A helical minibinder against an isopropylmalate dehydrogenase-like domain

The starting design is a 94-residue minibinder that lays three helices against a small, largely helical target, an isopropylmalate dehydrogenase-like domain-containing protein from Pentapetalae. All structures and binding outcomes here come from prediction, and none has been measured.

Target sequence: MPPENLANPTALLLSSVSMLRHLELHDKADRIQDAILKTIAEGKYRTGDLGGTASTTEFTNAICDHL

Starting design: SDEDDEDDDKKKDKKIKKKIAKELTKILKIFKKDPAEIIEVFEENGGSPGFVDKILSLLSDKERKKLMKILKKLSKALDELEEVEKKAKKKKKS

The predicted pose of the binder on its target:
Amino acid sequence: MPPENLANPTALLLSSVSMLRHLELHDKADRIQDAILKTIAEGKYRTGDLGGTASTTEFTNAICDHL
Amino acid sequence: SDEDDEDDDKKKDKKIKKKIAKELTKILKIFKKDPAEIIEVFEENGGSPGFVDKILSLLSDKERKKLMKILKKLSKALDELEEVEKKAKKKKKS
Repeated sequence: MPPENLANPTALLLSSVSMLRHLELHDKADRIQDAILKTIAEGKYRTGDLGGTASTTEFTNAICDHL
Repeated sequence: SDEDDEDDDKKKDKKIKKKIAKELTKILKIFKKDPAEIIEVFEENGGSPGFVDKILSLLSDKERKKLMKILKKLSKALDELEEVEKKAKKKKKS
């Protein structure tokens, strides 16, 4: 079990990306997905799965900085 | 008016991004009541056509309607952000 990869907010927000794709809003889904992945790769906002204490609001703000 | 002359593109951009962050946070709050269940569905079905149906089945009718409104607002805010970015690109390309 890889402990570094299970981010509860990440999976939940990727669910919303899938819903945008279901509504055929593919460009918007791609943009949000890319921002999520950049936030995770940057590593500044680690949720509890990685030992961090970032709040959901801090995480969503960081995602929007990468939009 | 929403398309007035925008001399402060950074302020408008930041305001729109704050709206987007708020909508994303609302999505997380809808899913937070049992995030383990949502994550399990995502891991089993992520990327498949049936994933959305399974997630929606975990929500009440009220929550589903709320989620659809949030997604619509998110889409509209992304359109607004794109419009601001297009105006900024036009000013640079001359």

The interface is mostly hydrophobic. In the binder's first helix, Leu24, Leu28, Phe31 and Ile38 cover the target's Leu12 and Leu13, while Thr25 hydrogen-bonds to the target's Thr60. Phe51, Val52 and Ile55 of the second helix lie around the target's Ser18 and Met19. The third helix sets Leu71, Leu74 and Leu78 against the target's Leu20, Leu23 and Ile32, and its Asp79 and Glu85 form salt bridges with the target's Lys28 and Arg31. Each mutant is made from, and compared with, the best design so far.

The first mutant combines Pro35Met with Leu74Trp and scores below the starting design. Met35, in the first helix, reaches the target's Asn8 and Leu12, where proline only grazed Leu12. Trp74, in the third, keeps leucine's contact with the target's Ile32 and spreads to Ser16 and Leu20. The added contact brings no benefit, perhaps because one or both side chains are too bulky for their sites.

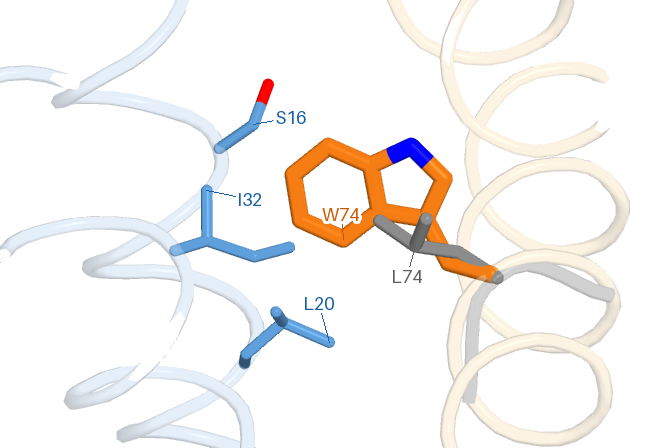
Leu74Trp beside the target's Ser16, Leu20 and Ile32, with the old side chain gray, the new one orange and target residues blue. Only one of the repeated predictions is pictured each time, with dashes for its possible hydrogen bonds; the description keeps to bonds found in a majority of the models.

With Thr25Gln and Ile39Val, both in the first helix, predicted affinity is about the same. Gln25 preserves the hydrogen bond to the target's Thr60 and extends to Thr57, although the binder's Ala21 leaves Thr60 and Asn61. Val39 retains the target's Asn8 and Ala11 and adds Leu12. Both mutations conserve the original chemistry, and the starting design is kept.

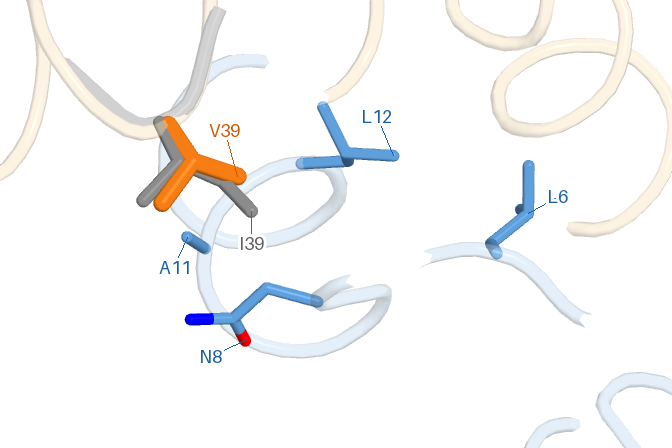
Ile39Val with the target's Leu6, Asn8, Ala11 and Leu12.

Lys29Glu and Lys92Arg together leave the score essentially unchanged. Neither position, in the first and third helices respectively, holds a steady contact with the target before or after, which probably explains why even a charge reversal passes unnoticed here.

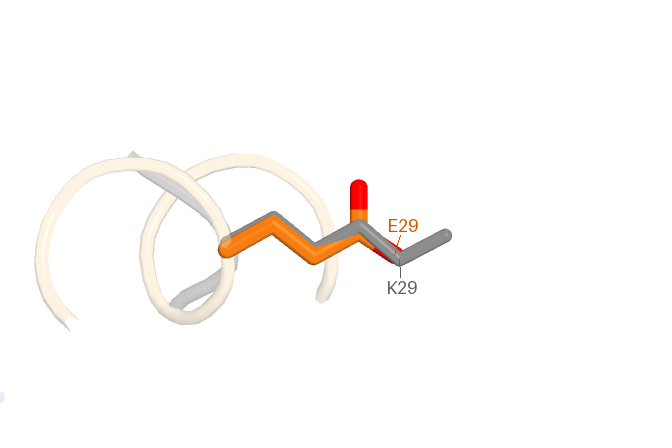
Lys29Glu, with no target residue near enough to be drawn.

A mutant pairing Thr25Gln with Glu85Asp scores level with the starting design. Glutamine again takes over threonine's hydrogen bond to the target's Thr60. Aspartate is one methylene shorter than glutamate but still forms the salt bridge with the target's Arg31, so either acid appears able to serve at position 85.

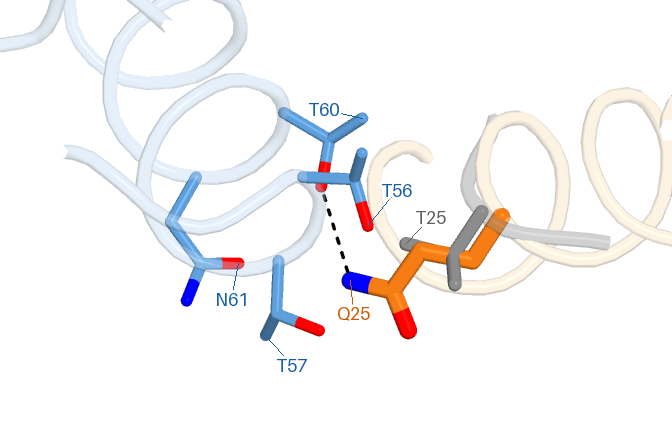
Thr25Gln among the target's Thr56, Thr57, Thr60 and Asn61.

Glu43Arg with Leu74Val makes no appreciable difference to predicted affinity. Position 43, in the first helix, has no lasting partner on the target with either charge. Val74 only brushes the target's Ile32, on which leucine rested, suggesting that close contact from this position is dispensable.

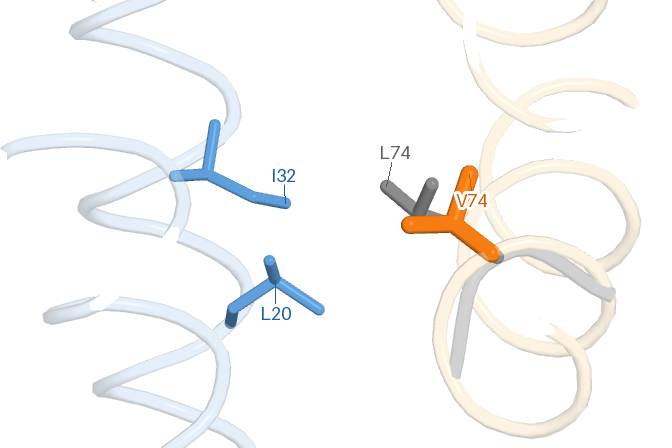
Leu74Val near the target's Leu20 and Ile32.

The mutant carrying Ile39Val and Ile55Val also ties with the starting design. Each mutation removes one carbon from a branched hydrophobic side chain. Val39 stays on the target's Ala11 but lets go of Asn8, while Val55, in the second helix, still meets the target's Met19.

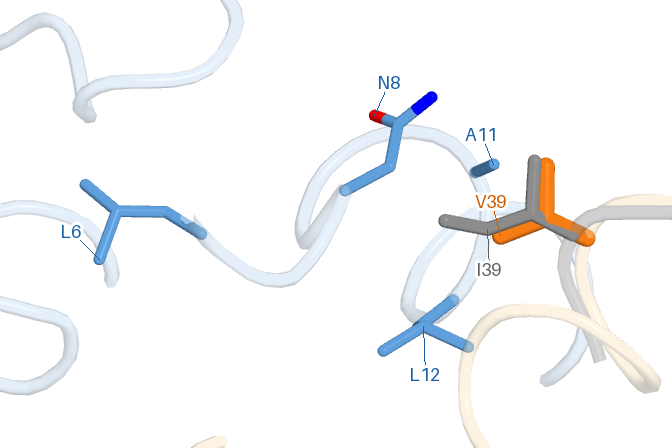
Ile39Val alongside the target's Leu6, Asn8, Ala11 and Leu12.

When Lys29Glu accompanies Ile39Val, predicted affinity holds steady. Glu29 again finds no stable partner, and this time Val39 keeps the target's Asn8 and gives up Ala11. Such shifting contacts, with no change in outcome, suggest a loose fit at position 39.

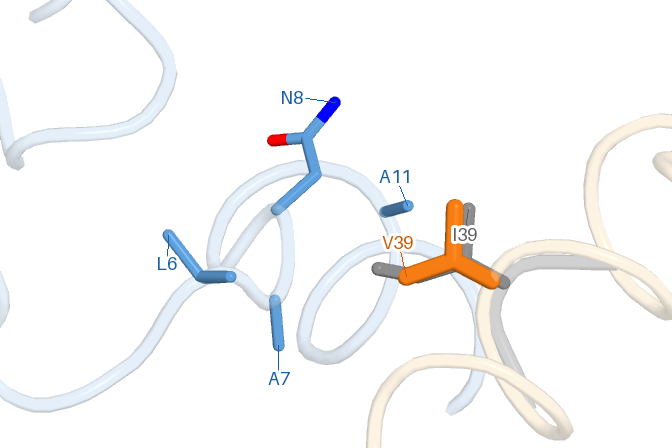
Ile39Val near the target's Leu6, Ala7, Asn8 and Ala11.

Combining Lys29Glu with Ile55Val likewise gives a comparable score. Position 29 remains out of steady contact, and valine reaches the target's Met19 as isoleucine did. The starting design is still the best design so far.

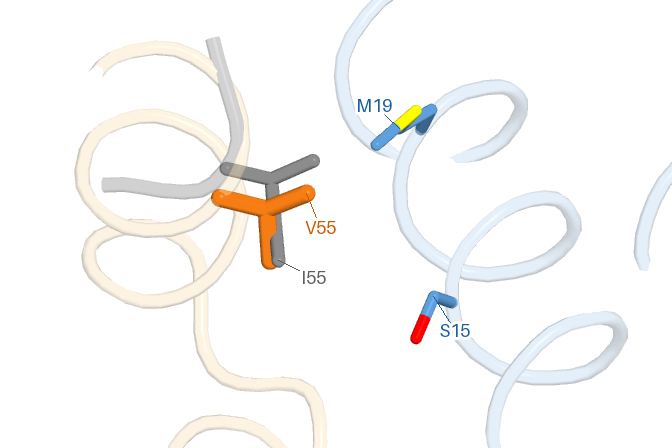
Ile55Val next to the target's Ser15 and Met19.

Thr25Gln together with Pro35Ala scores above the starting design. Gln25 hydrogen-bonds to the target's Thr60 and lies against Thr57, and Ala35 settles on the target's Leu12, which proline scarcely reached. The binder's Ala21 trades the target's Asn61 for Cys64. Alanine is compact and, unlike proline, has a backbone NH available for helical hydrogen bonding. Since Thr25Gln was neutral in other pairings, Pro35Ala is a plausible contributor, but it is never tested alone. Both mutations are carried forward in the new best design so far.

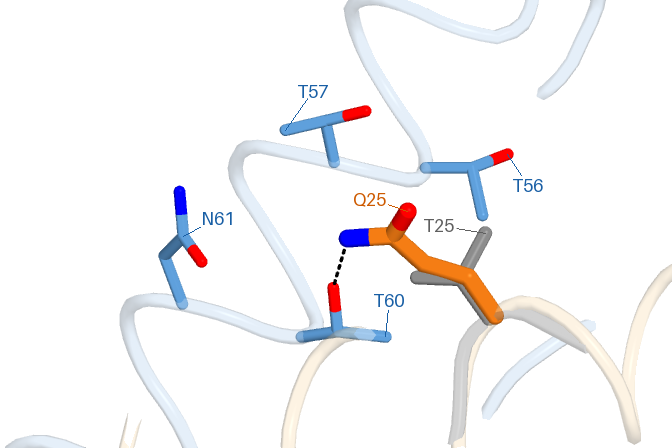
Thr25Gln facing the target's Thr56, Thr57, Thr60 and Asn61.

Predicted affinity is lower with Gln25Asp and Leu28Asn. Asp25 hydrogen-bonds to the target's Thr57 as well as Thr60. Leu28, however, had spanned the target's Pro9, Leu12, Leu13 and Thr56, and asparagine retains only Leu13. Placing a polar amide in this largely hydrophobic patch is the likely cost, though the new charge at position 25 may contribute. The pair is dropped.

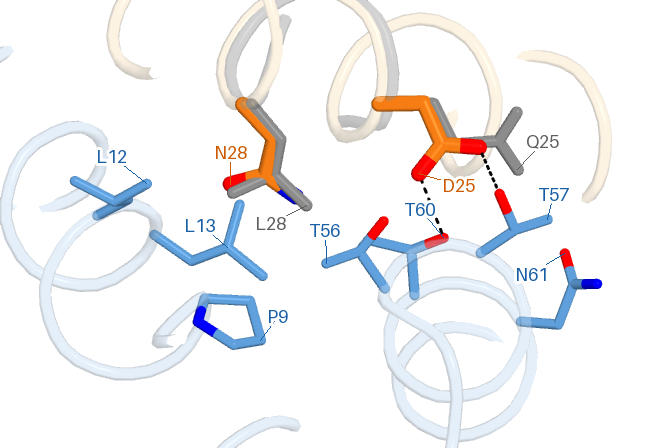
Leu28Asn and Gln25Asp with the target's Pro9, Leu12, Leu13, Thr56, Thr57, Thr60 and Asn61.

A mutant with Ile55Leu and Leu81Met roughly matches the best design so far and is not retained. Leu55 keeps the target's Met19 and adds Ser15. Met81, in the third helix, touches the target's Arg31 and Leu67 just as leucine did. Both sites seem to accept an exchange between hydrophobic side chains of similar size.

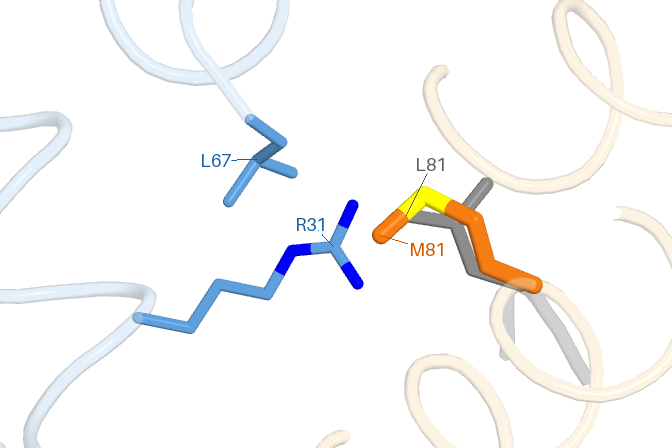
Leu81Met beside the target's Arg31 and Leu67.

Leu78Ala with Glu85Leu scores below the best design so far. Ala78 still touches the target's Lys28 but falls short of Ile32. Leu85 cannot form glutamate's salt bridge and makes only glancing contact with the target's Arg31. The binder's Ser75 also loses its hydrogen bond to Lys28. The third helix thus gives up hydrophobic and polar contacts together, and either loss could matter.

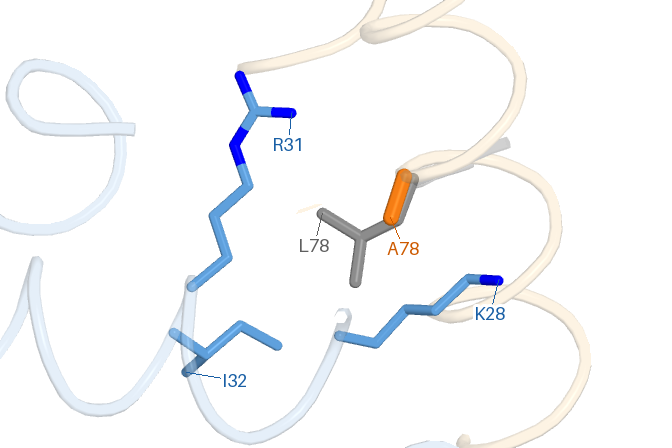
Leu78Ala near the target's Lys28, Arg31 and Ile32.

For Phe42Tyr and Leu78Val, predicted affinity is little changed, and neither is kept. Tyr42, in the first helix, covers the target's Ala11 and Leu14 as phenylalanine did. Val78 loses the target's Ile32 and Ser75 loses its bond to Lys28, as in the previous mutant, but here Glu85 remains and the binder's Glu82 also pairs with Arg31. The contrast hints that leaving Arg31 without an acid was the earlier problem, although valine also preserves more bulk than alanine.

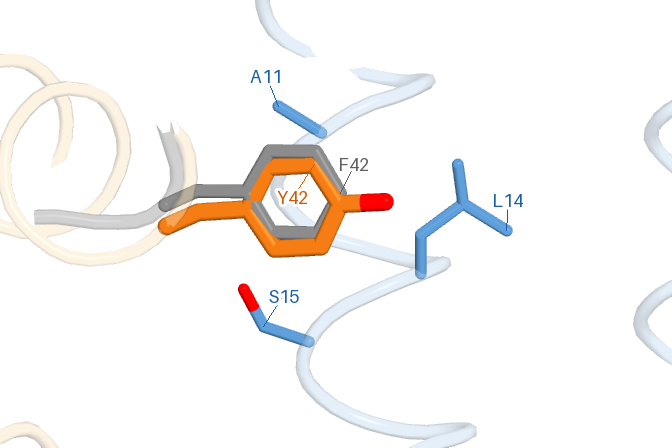
Phe42Tyr with the target's Ala11, Leu14 and Ser15.

The neighboring mutations Phe31Val and Lys32Val give a lower predicted affinity and are discarded. Phe31 bridged the target's Leu12 and Met19, whereas valine reaches only Leu12. Val32 skims the target's Leu6, where lysine had no steady contact, and the binder's Ala35 comes away from Leu12. Loss of the aromatic ring may be responsible, as may the poor helix-forming tendency of adjacent valines.

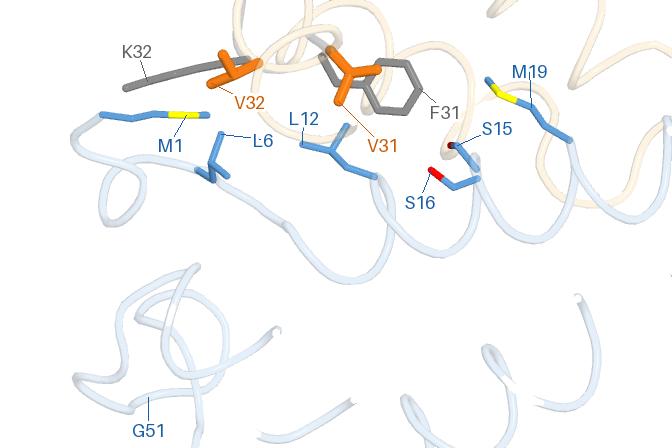
Phe31Val and Lys32Val with the target's Met1, Leu6, Leu12, Ser15, Ser16 and Met19.

Lys29Ile and Leu81Ala score on a par with the best design so far, which stays in place. Ile29 makes a faint contact with the target's Met1 that lysine lacked. Ala81 loses the target's Arg31 and Leu67, but the binder's Leu78 now reaches that leucine and may compensate.

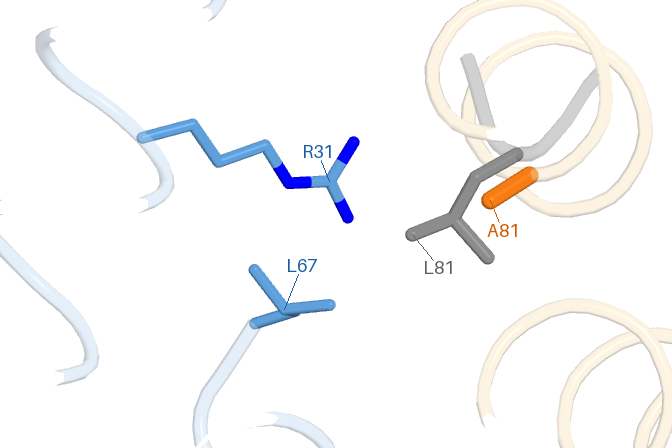
Leu81Ala near the target's Arg31 and Leu67.

With Lys29Glu and Ser75Ala, predicted affinity is higher, and both mutations are carried forward. Glu29 now lightly touches the target's Met1, Pro2 and Pro3. Ala75, in the third helix, rests against the target's Lys28 without serine's hydrogen bond, and the binder's Gln25 loses its bond to Thr60. The contacts do not readily explain the gain. Alanine favors a helix more than serine does, which may help, but Glu29, though neutral in earlier pairings, cannot be discounted in this setting.

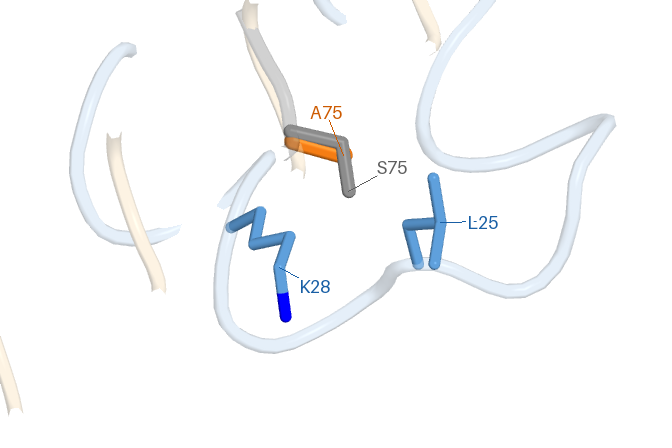
Ser75Ala beside the target's Leu25 and Lys28.

The mutant bearing Asp9Leu and Lys32Ala scores above the best design so far, and both mutations are kept. Position 9, early in the first helix, makes no steady target contact as either residue. Lys32 had come to lie against the target's Leu6, while Ala32 meets Pro3, and the binder's Glu29 now hydrogen-bonds to the backbone of the target's Met1. The smaller side chain may let the target's N-terminal loop draw closer, although an indirect effect of Leu9 remains possible.

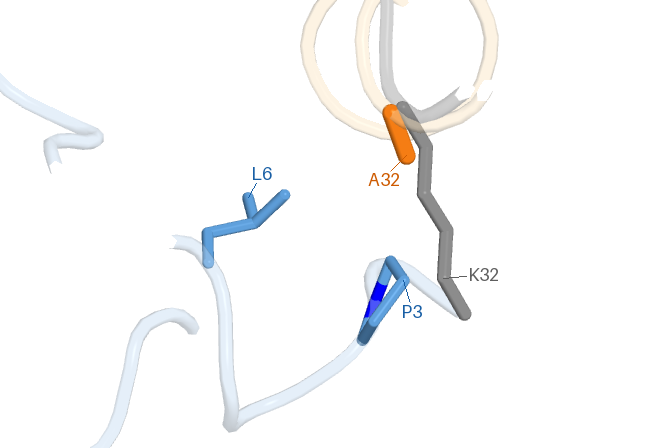
Lys32Ala with the target's Pro3 and Leu6.

This design is the best overall. It carries Asp9Leu, Thr25Gln, Lys29Glu, Lys32Ala, Pro35Ala and Ser75Ala, scores far above the starting design and has a confidently predicted interface, in which Gln25 again hydrogen-bonds to the target's Thr60.

Final design: SDEDDEDDLKKKDKKIKKKIAKELQKILEIFAKDAAEIIEVFEENGGSPGFVDKILSLLSDKERKKLMKILKKLAKALDELEEVEKKAKKKKKS

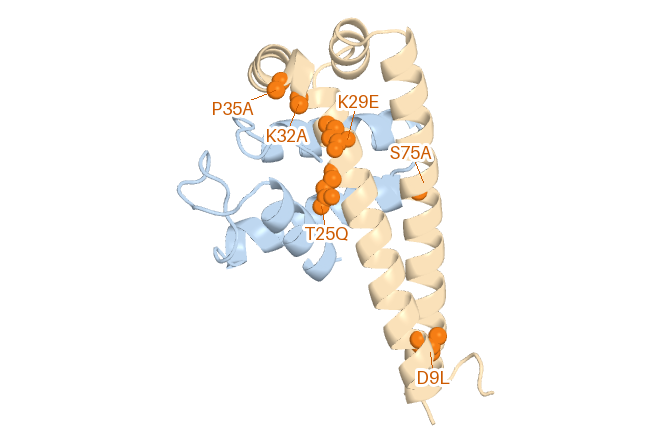
The whole final complex, with the target pale blue, the binder pale orange and the side chains that differ from the start as orange spheres.

For this target, the predictions favor a broad hydrophobic surface with polar partners at its edges. The binder's Leu28 and Phe31 appear central, covering the target's Leu12, Leu13 and Met19, with support from Leu24, Ile38, Phe51, Val52 and Leu71, which are never varied. Position 25 suits a neutral hydrogen-bonding side chain facing the target's Thr60. Acids at 79 and 85 answer the target's Lys28 and Arg31, and glutamate at 29 can engage its N-terminal backbone. Alanine at 32, 35 and 75 features in the improved designs, always introduced alongside another mutation. Positions 39, 55, 74, 78 and 81 tolerate somewhat smaller hydrophobic residues, and position 42 takes phenylalanine or tyrosine.

The predictions disfavor the pairs that enlarge positions 35 and 74, put aspartate at 25 and asparagine at 28, place valines at 31 and 32, or cut 78 to alanine while removing the acid at 85. Across these mutants, extra contacts or hydrogen bonds do not reliably raise predicted affinity, and the favored designs keep the hydrophobic center intact with small side chains beside it.